Substitutions in a helical minibinder against a ricin B lectin domain

The starting design was an 88-residue helical minibinder that laid its first and fourth helices against a ricin B lectin domain-containing protein from Mycobacteriaceae. All structures and effects on binding described here were computed, not measured.

Target: MSVTVPAGIQEHTRVVRLQGGGLRFLDVVDGRIVTRPFGAVDAQHWRIVDIGGGLCVVEQVSSGRLLDTTGNRAVIRPRRDDDSQRWRLEDLGGGFVTLEQVSSGRFLEAGVDGDFPVVTRPPGDNEQTWRLGDP

Starting design: MSMKRLIRMAMFLVEDLIYKVGKNNPKAKKLEEIGKDLLDKAEDSPDEEIKEGFEEFMEELEEAFKELGEFSDEFKDEYDFIKEKAKQ

Modelled complex:
């Protein structure tokens, strides 16, 4: 990470892909978050916006909407300034991260079959490890 | 960090290899099978019971990357990270 930004510019953003297992990347179908194979599309580009205190919002570049949930299911929604849209990004090292939703304490997790839904669940060793990638 | 999570991280590297050399490459297929078997064992076994198998898996993963071509510094950093965490 380069720190060449002049003093007084406080917001750090990074556009990434978020890779789950099986060569699948965080994506959206019909407003619901899923994983899909790599695609040369903006729908798989996510802007991580540092909002201080170890927290971030996660914005889909193509829609401008934020990672959120309805129940345990991950969705995108317009910005609401709500803890449901605030995430603690933990750097595990080696390019690996977790994302804990502030409102629920649950972690973003990739489904492994069906329509490959993305959900939140209590912390565990399941598919809650995501790999940051270049857009 | 649990052995299950470390195996999961290593599987990202196996998947990178599959992407580069194709799903039908014998070495990549073998690594995928080994990694999946280790994940399955990790569901029901204490970490110490799977550590030797994981170390062998990591050695085979390194050998495959050396044989099948150079990979980015980013790959090497991720590999070294996983291996170092497994020693703790």
């Amino acid at each position: 990470m380069s720190v060449t930004v002049p003093a007084g510019i406080q917001e750090h953003t990074r556009v990434v892909r978020l890779q789950g297992g099986g060569l699948r990347f965080l994506d959206v179908v019909d407003g619901r978050i899923v994983t899909r194979p790599f695609g040369a599309v903006d729908a798989q580009h996510w802007r991580i916006v540092d909002i201080g205190g170890g927290l971030c919002v996660v914005e889909q570049v193509s829609s401008g909407r934020l990672l959120d949930t309805t129940g345990n299911r991950a969705v995108i929604r317009p910005r609401r300034d709500d803890d449901s849209q605030r995430w603690r990004l933990e750097d595990l090292g080696g390019g690996f991260v977790t994302l804990e939703q502030v409102s629920s304490g649950r972690f973003l997790e990739a489904g492994v079959d069906g329509d490959f839904p993305v959900v939140t669940r209590p912390p565990g060793d399941n598919e809650q490890t995501w790999r940051l990638g270049d857009p | 960090m649990s052995m299950k999570r470390l195996i999961r991280m290593a599987m990202f590297l196996v998947e990178d290899l599959i992407y580069k050399v194709g799903k039908n490459n014998p070495k990549a297929k073998k690594l995928e099978e080994i990694g999946k078997d280790l994940l399955d064992k990790a569901e029901d076994s204490p970490d110490e019971e799977i550590k030797e198998g994981f170390e062998e898996f990591m050695e085979e993963l390194e050998e495959a990357f050396k044989e099948l071509g150079e990979f980015s510094d980013e790959f090497k950093d991720e590999y070294d990270f996983i291996k170092e965490k497994a020693k703790q």

On helix 1, M9 and F12 flanked target F96, with F12 also reaching target Q19, G20, T129 and R131. Binder S2, K4, R5 and R8 faced the target's polar stretch from G124 to T129, while E15 lay against target G22 and L23. Binder D16 and, from helix 4, E78 formed salt bridges with target R131, and F81 covered target L92, G93 and G94. This design was the initial reference, the best so far against which a mutant was judged.

The way I read the prediction, E78F with F81L was a loss for binding. F78 kept contact with target F96 but could not pair with R131, and L81 reached only target G93. Binder M9 also slipped off target L92 and F96. The reference stayed.

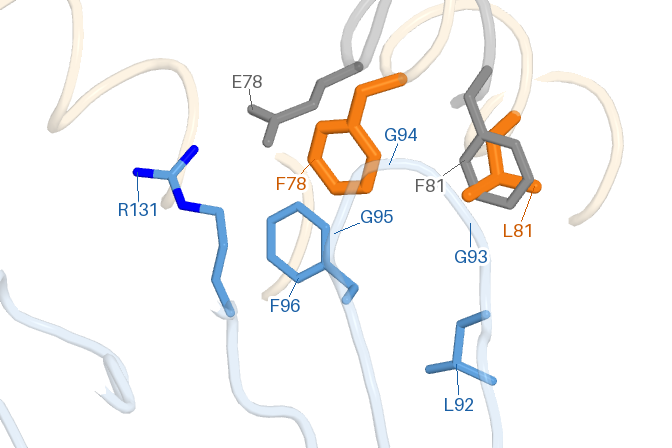
E78F and F81L near target L92 to F96 and R131, with old side chains in gray, new ones in orange and target residues in blue. The close-ups each come from a single predicted structure, whose polar contacts are dashed; the discussion ignores those that don't recur across predictions.

Computed for S2K, R8A and I82T together: much weaker binding. Position 2 lost its hydrogen bond to target D125, and A8 merely touched target N126 where arginine had paired with E127. T82 gave up a marginal contact with target F96. The lost polar links seemed the likelier cause, and I kept none of the three.

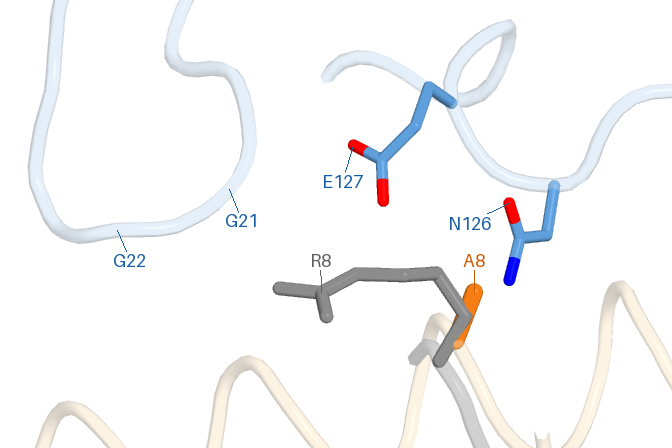
R8A beside target N126 and E127.

After K4R and D77Y, the predicted affinity was higher. Position 4 shifted from target D125 to N126, and Y77 lay against target G94, which the aspartate had not steadily reached. Glycine leaves the backbone exposed, plausibly suiting a flat ring. Binder E15 also gained target G21. The pair became the reference.

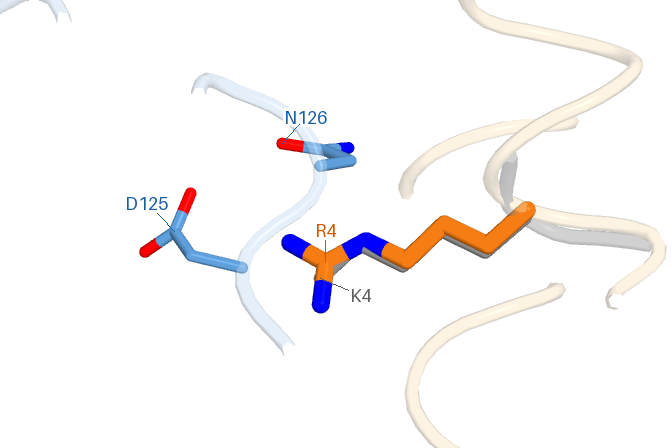
K4R beside target D125 and N126.

Applied to this binder, M1R, R4K and E15Q were predicted to be detrimental. R1 only grazed the target, as methionine had. K4 formed a salt bridge with target D125, but Q15 lost target G21 and the hydrogen bond to the G22 backbone. Binder R5 and M9 also let go of target T129. I discarded the mutant.

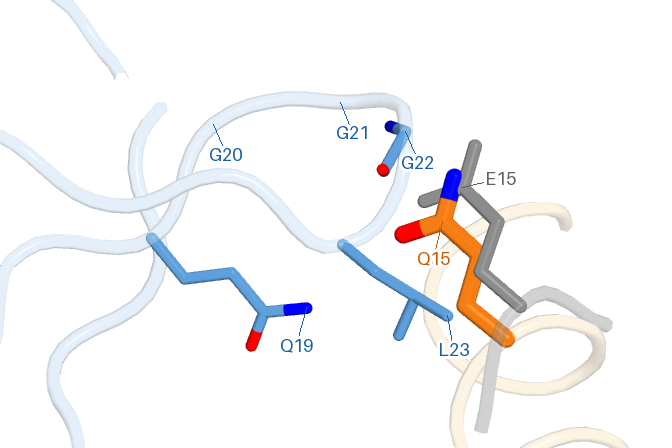
E15Q beside target Q19 to L23.

The computed call for F12Y, Y19F and F81I was a large loss. Y12 kept the old ring contacts and added hydrogen bonds to the backbone of target Q19 and T129. However, F19 drew back from target L23, I81 retained only target G93, and binder M9 lost target L92 and T129. The new bonds apparently could not offset the thinner packing, and the reference stood.

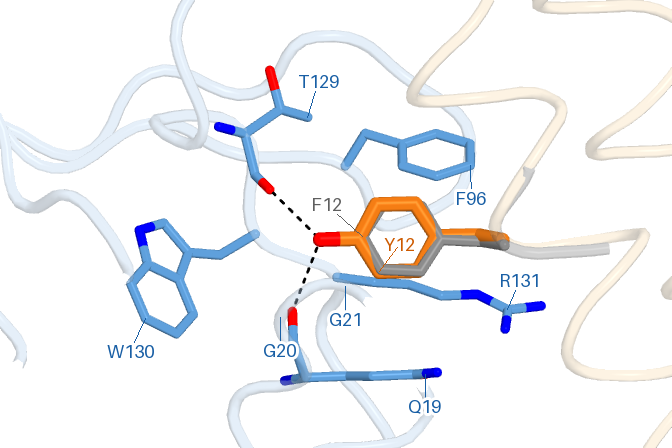
F12Y among target Q19, G20, F96, T129 and R131.

With F81H, the modelled binder appeared to bind less tightly. Histidine hydrogen-bonded to the backbone of target L92 and G93, but lost phenylalanine's nonpolar contact with L92 and F96. In this setting, hydrophobic coverage seemed worth more than the polar bonds, so F81 stayed.

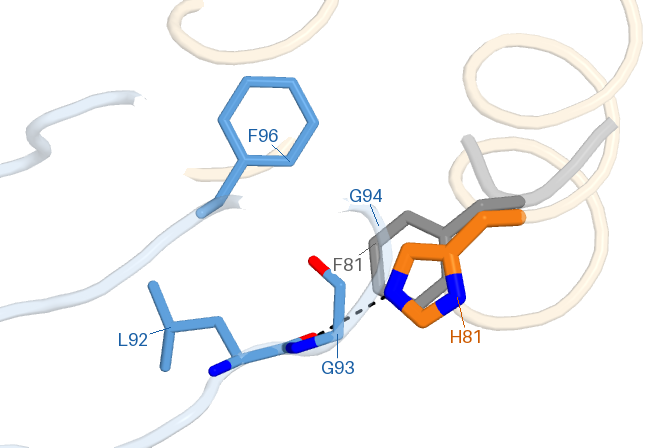
F81H beside target L92, G93, G94 and F96.

As I saw the model, E15V with F81L was a loss for binding. V15 touched only target L23 and had no polar group for the G22 backbone. L81 again reached only target G93, suggesting that leucine could not span the patch as a ring did. Neither substitution was kept.

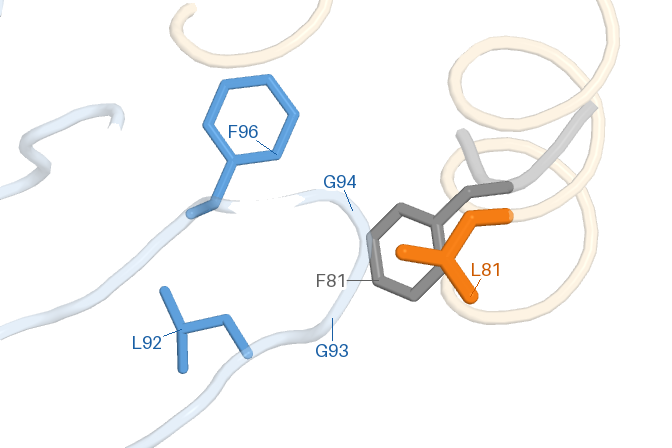
F81L beside target L92, G93, G94 and F96.

Computed for F12L with Y77F: far weaker binding. No reliable placement of the binder emerged, so there were no new contacts to read. I suspected the loss of the central ring against target Q19, G20, F96 and R131, since Y77F removed only a hydroxyl, but the two were not separated. The reference stayed.

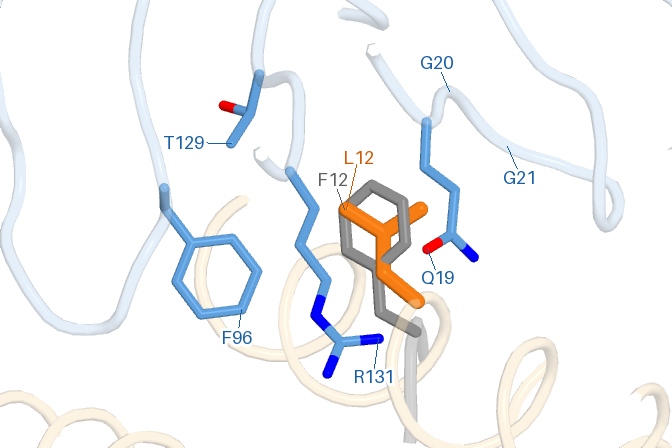
F12L with target Q19, G20, F96 and R131.

After E78D, the expected affinity was lower. The shorter acid still paired with target R131, yet binder M9 lost target T129 and binder Y19 lost target L23. Holding the salt bridge with less reach may have shifted the binder. E78 stayed for this round.

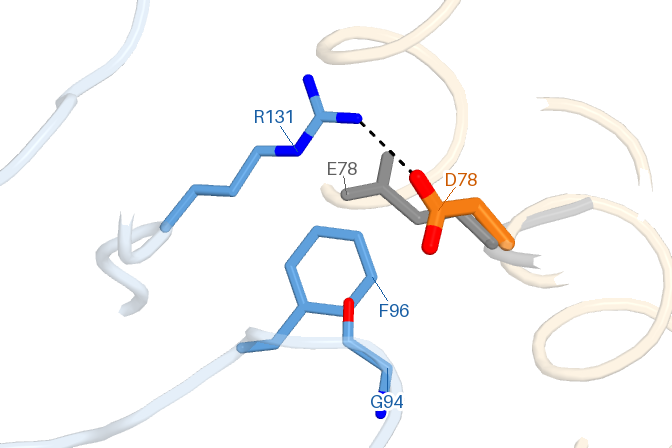
E78D near target G94, F96 and R131.

R5K with R8K was predicted to be strongly detrimental. K5 traded the hydrogen bond to target T129 for contact with D125, while K8 still paired with target E127 and bonded to the D125 backbone. Binder M9 lost target L92. Charge was conserved, so arginine's reach or broad, flat tip probably mattered at one or both sites. Both arginines stayed.

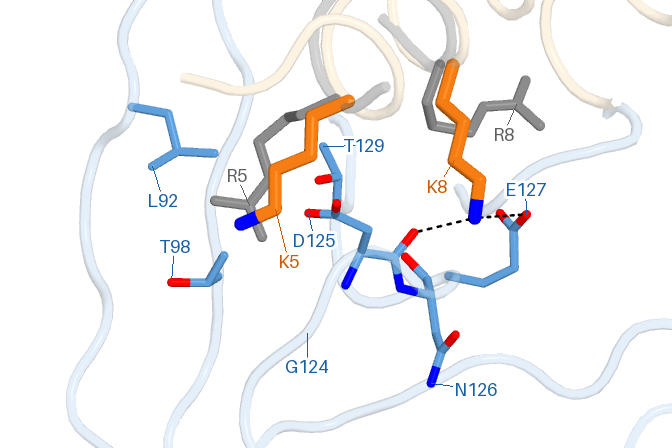
R5K and R8K beside target G124 to E127 and T129.

The modelled call for R5H was a large loss. Histidine only brushed target T129, to which arginine had hydrogen-bonded. Together with the lysine mutant, this suggested a need for arginine itself, though one lost bond hardly explained the size of the drop. I kept R5.

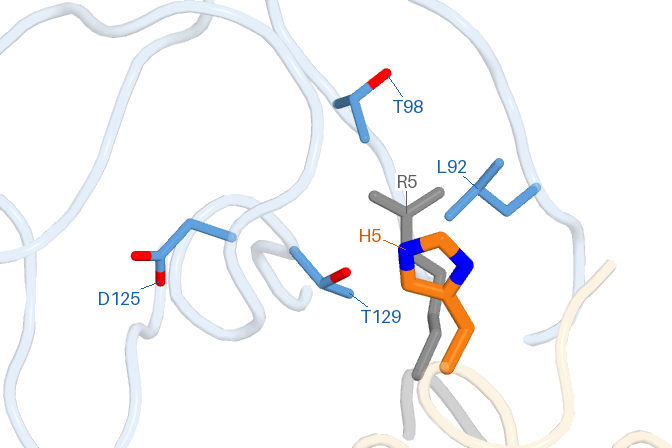
R5H near target L92, T98, D125 and T129.

With I7T, M9F and Y77E, the binder was predicted to bind about as tightly. Position 7 remained off the interface, F9 met target L92, F96 and T129 as methionine had, and E77 lost target G94. Binder R5's bond to target T129 also vanished, so that bond alone was probably not decisive. Gains and losses may have cancelled, and the reference was unchanged.

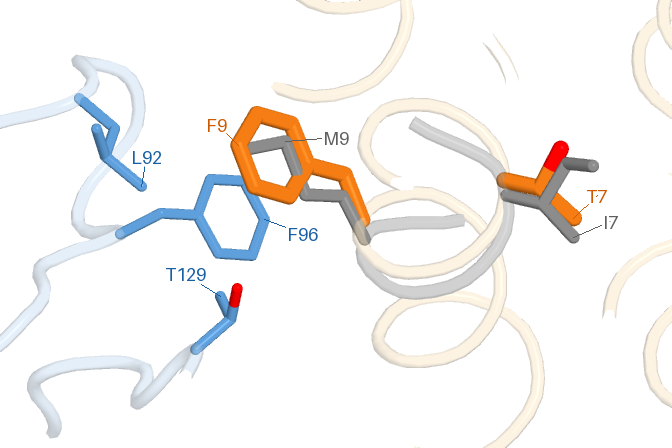
M9F and I7T, with target L92, F96 and T129.

To my eye, Y19A, E74L and E78S made a predicted gain for binding. A19 kept only a light touch on target L23. L74, unlike the glutamate, lay against target R131 and hydrogen-bonded to it through the backbone. S78 replaced the salt bridge with hydrogen bonds to target R131 and the G94 backbone, and touched F96. Binder Y77 gained target G95, while F81 lost F96. Helix 4 seemed to fit more closely with fewer acids, and all three substitutions entered the reference.

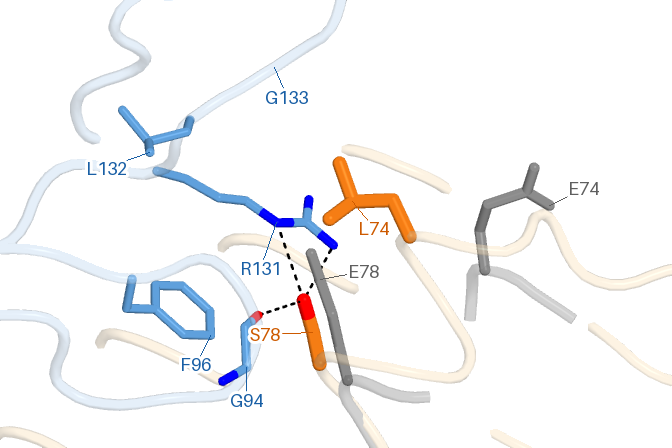
E74L and E78S beside target G94, F96 and R131.

Computed for E15D: tighter binding. In the current reference, glutamate only rested against target G22 and L23, whereas aspartate also hydrogen-bonded to the backbone of both. The shorter side chain probably held its carboxylate at a better distance for these backbone groups. Binder R8 also gained target N126. This mutant became the reference.

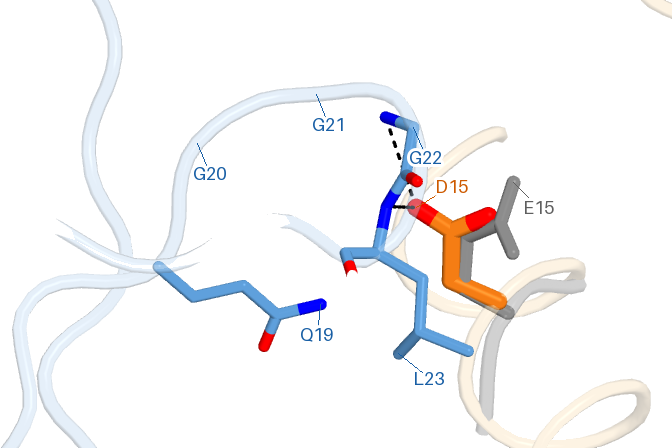
E15D beside target Q19 to L23.

After K36M, E70G and F81H, the predicted affinity was about the same. Positions 36 and 70 made no lasting target contact before or after. H81 exchanged nonpolar contact with target L92 for a bond to its backbone. Histidine may have cost less this time because F81 no longer reached target F96, though the other substitutions could have compensated. None was kept.

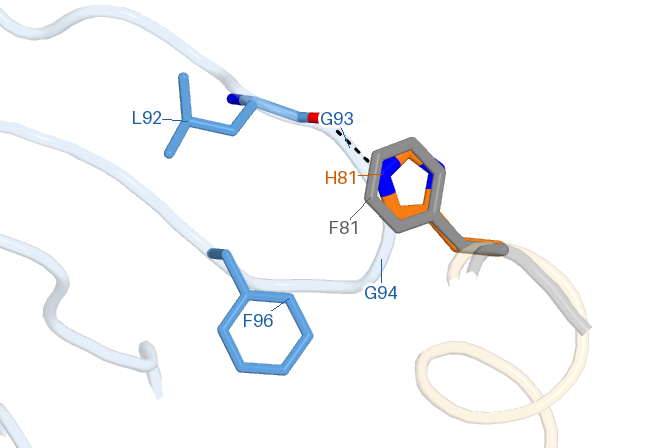
F81H beside target L92, G93, G94 and F96.

F12S, F75W and Y77H were together predicted to be highly detrimental. S12 retained target F96 but lost Q19, G20 and R131. W75 skimmed target R131 as before, H77 lost target G95, and binder L74 lost its bond to R131. Removing the central ring again seemed the likeliest cause, and the reference held.

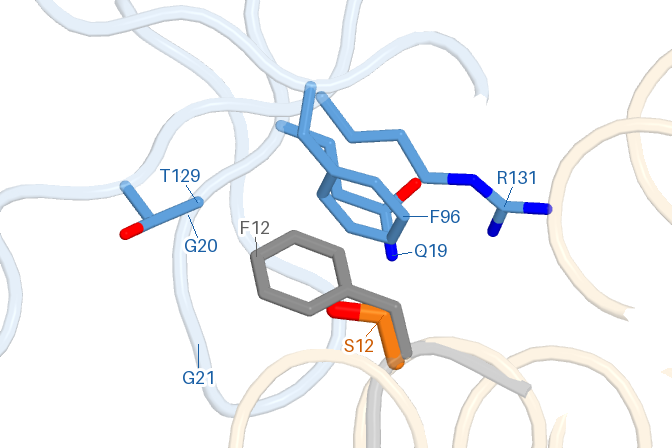
F12S with target Q19, G20, F96 and R131.

The computed call for K87N was essentially no change. Neither side chain, near the end of helix 4, made steady contact with the target, which probably explained the indifference. I left K87 in place.

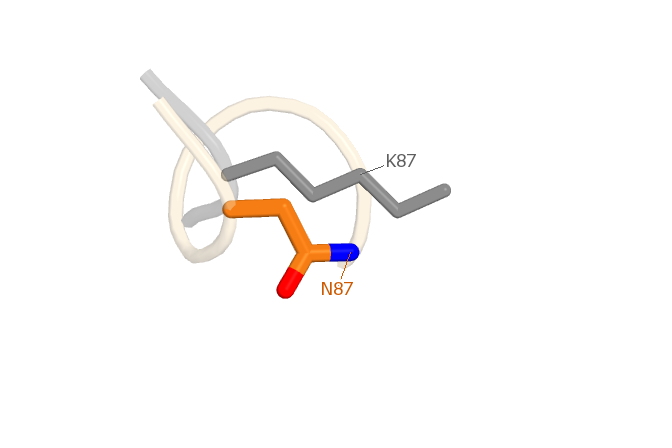
K87N, with no target residue close enough to be drawn.

With D15N, F75M and S78T, the modelled binder appeared to bind less tightly. N15 still touched target G22 and L23 but lost the backbone bonds, consistent with a preference for a carboxylate. M75 lost a faint contact with target R131. T78 kept its bond to target G94 but not to R131, which binder L74 also released. The reference stayed.

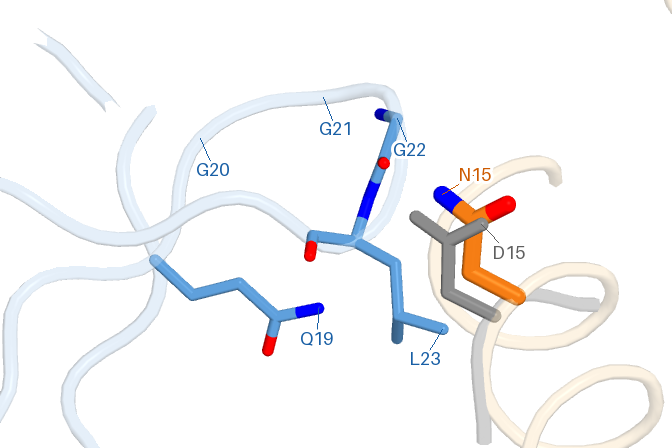
D15N beside target Q19 to L23.

The best design overall was therefore the E15D mutant, carrying K4R, E15D, Y19A, E74L, D77Y and E78S. Its interface was modelled with confidence, and its predicted binding was far better than that of the starting design.

Final design: MSMRRLIRMAMFLVDDLIAKVGKNNPKAKKLEEIGKDLLDKAEDSPDEEIKEGFEEFMEELEEAFKELGEFSDLFKYSYDFIKEKAKQ

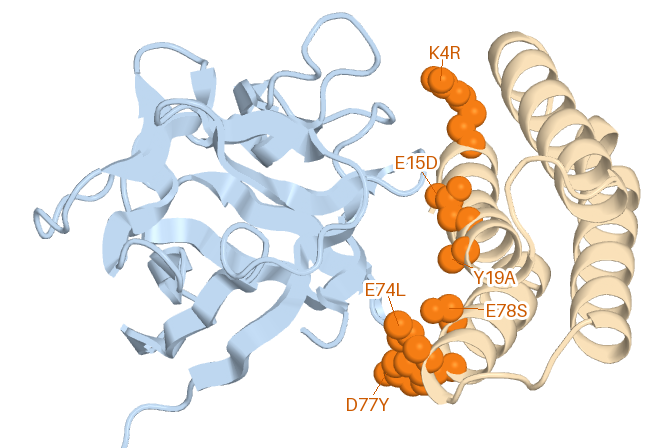
The final complex, with the target in pale blue, the binder in pale orange and side chains that differ from the start as orange spheres.

Overall, the predictions favored a hydrophobic center, with binder F12 against target Q19, G20, F96 and R131, and methionine or possibly phenylalanine at position 9 over target L92, F96 and T129. The target's glycine-rich stretch from L92 to G95 suited flat rings, F81 and Y77. Around this center, the favored polar groups were D15 for the backbone of target G22 and L23, R8 for target E127, and R5, although its contacts did not explain its importance. Target R131 was best served by the D16 salt bridge together with L74 and a small serine at 78.

The predictions argued against replacing R5, shortening E78 to aspartate, and putting aliphatic residues at 81, neutral ones at 15, or anything but phenylalanine at 12, although those last three lessons came from combined substitutions. Extra hydrogen bonds or salt bridges did not reliably help when packing was lost elsewhere.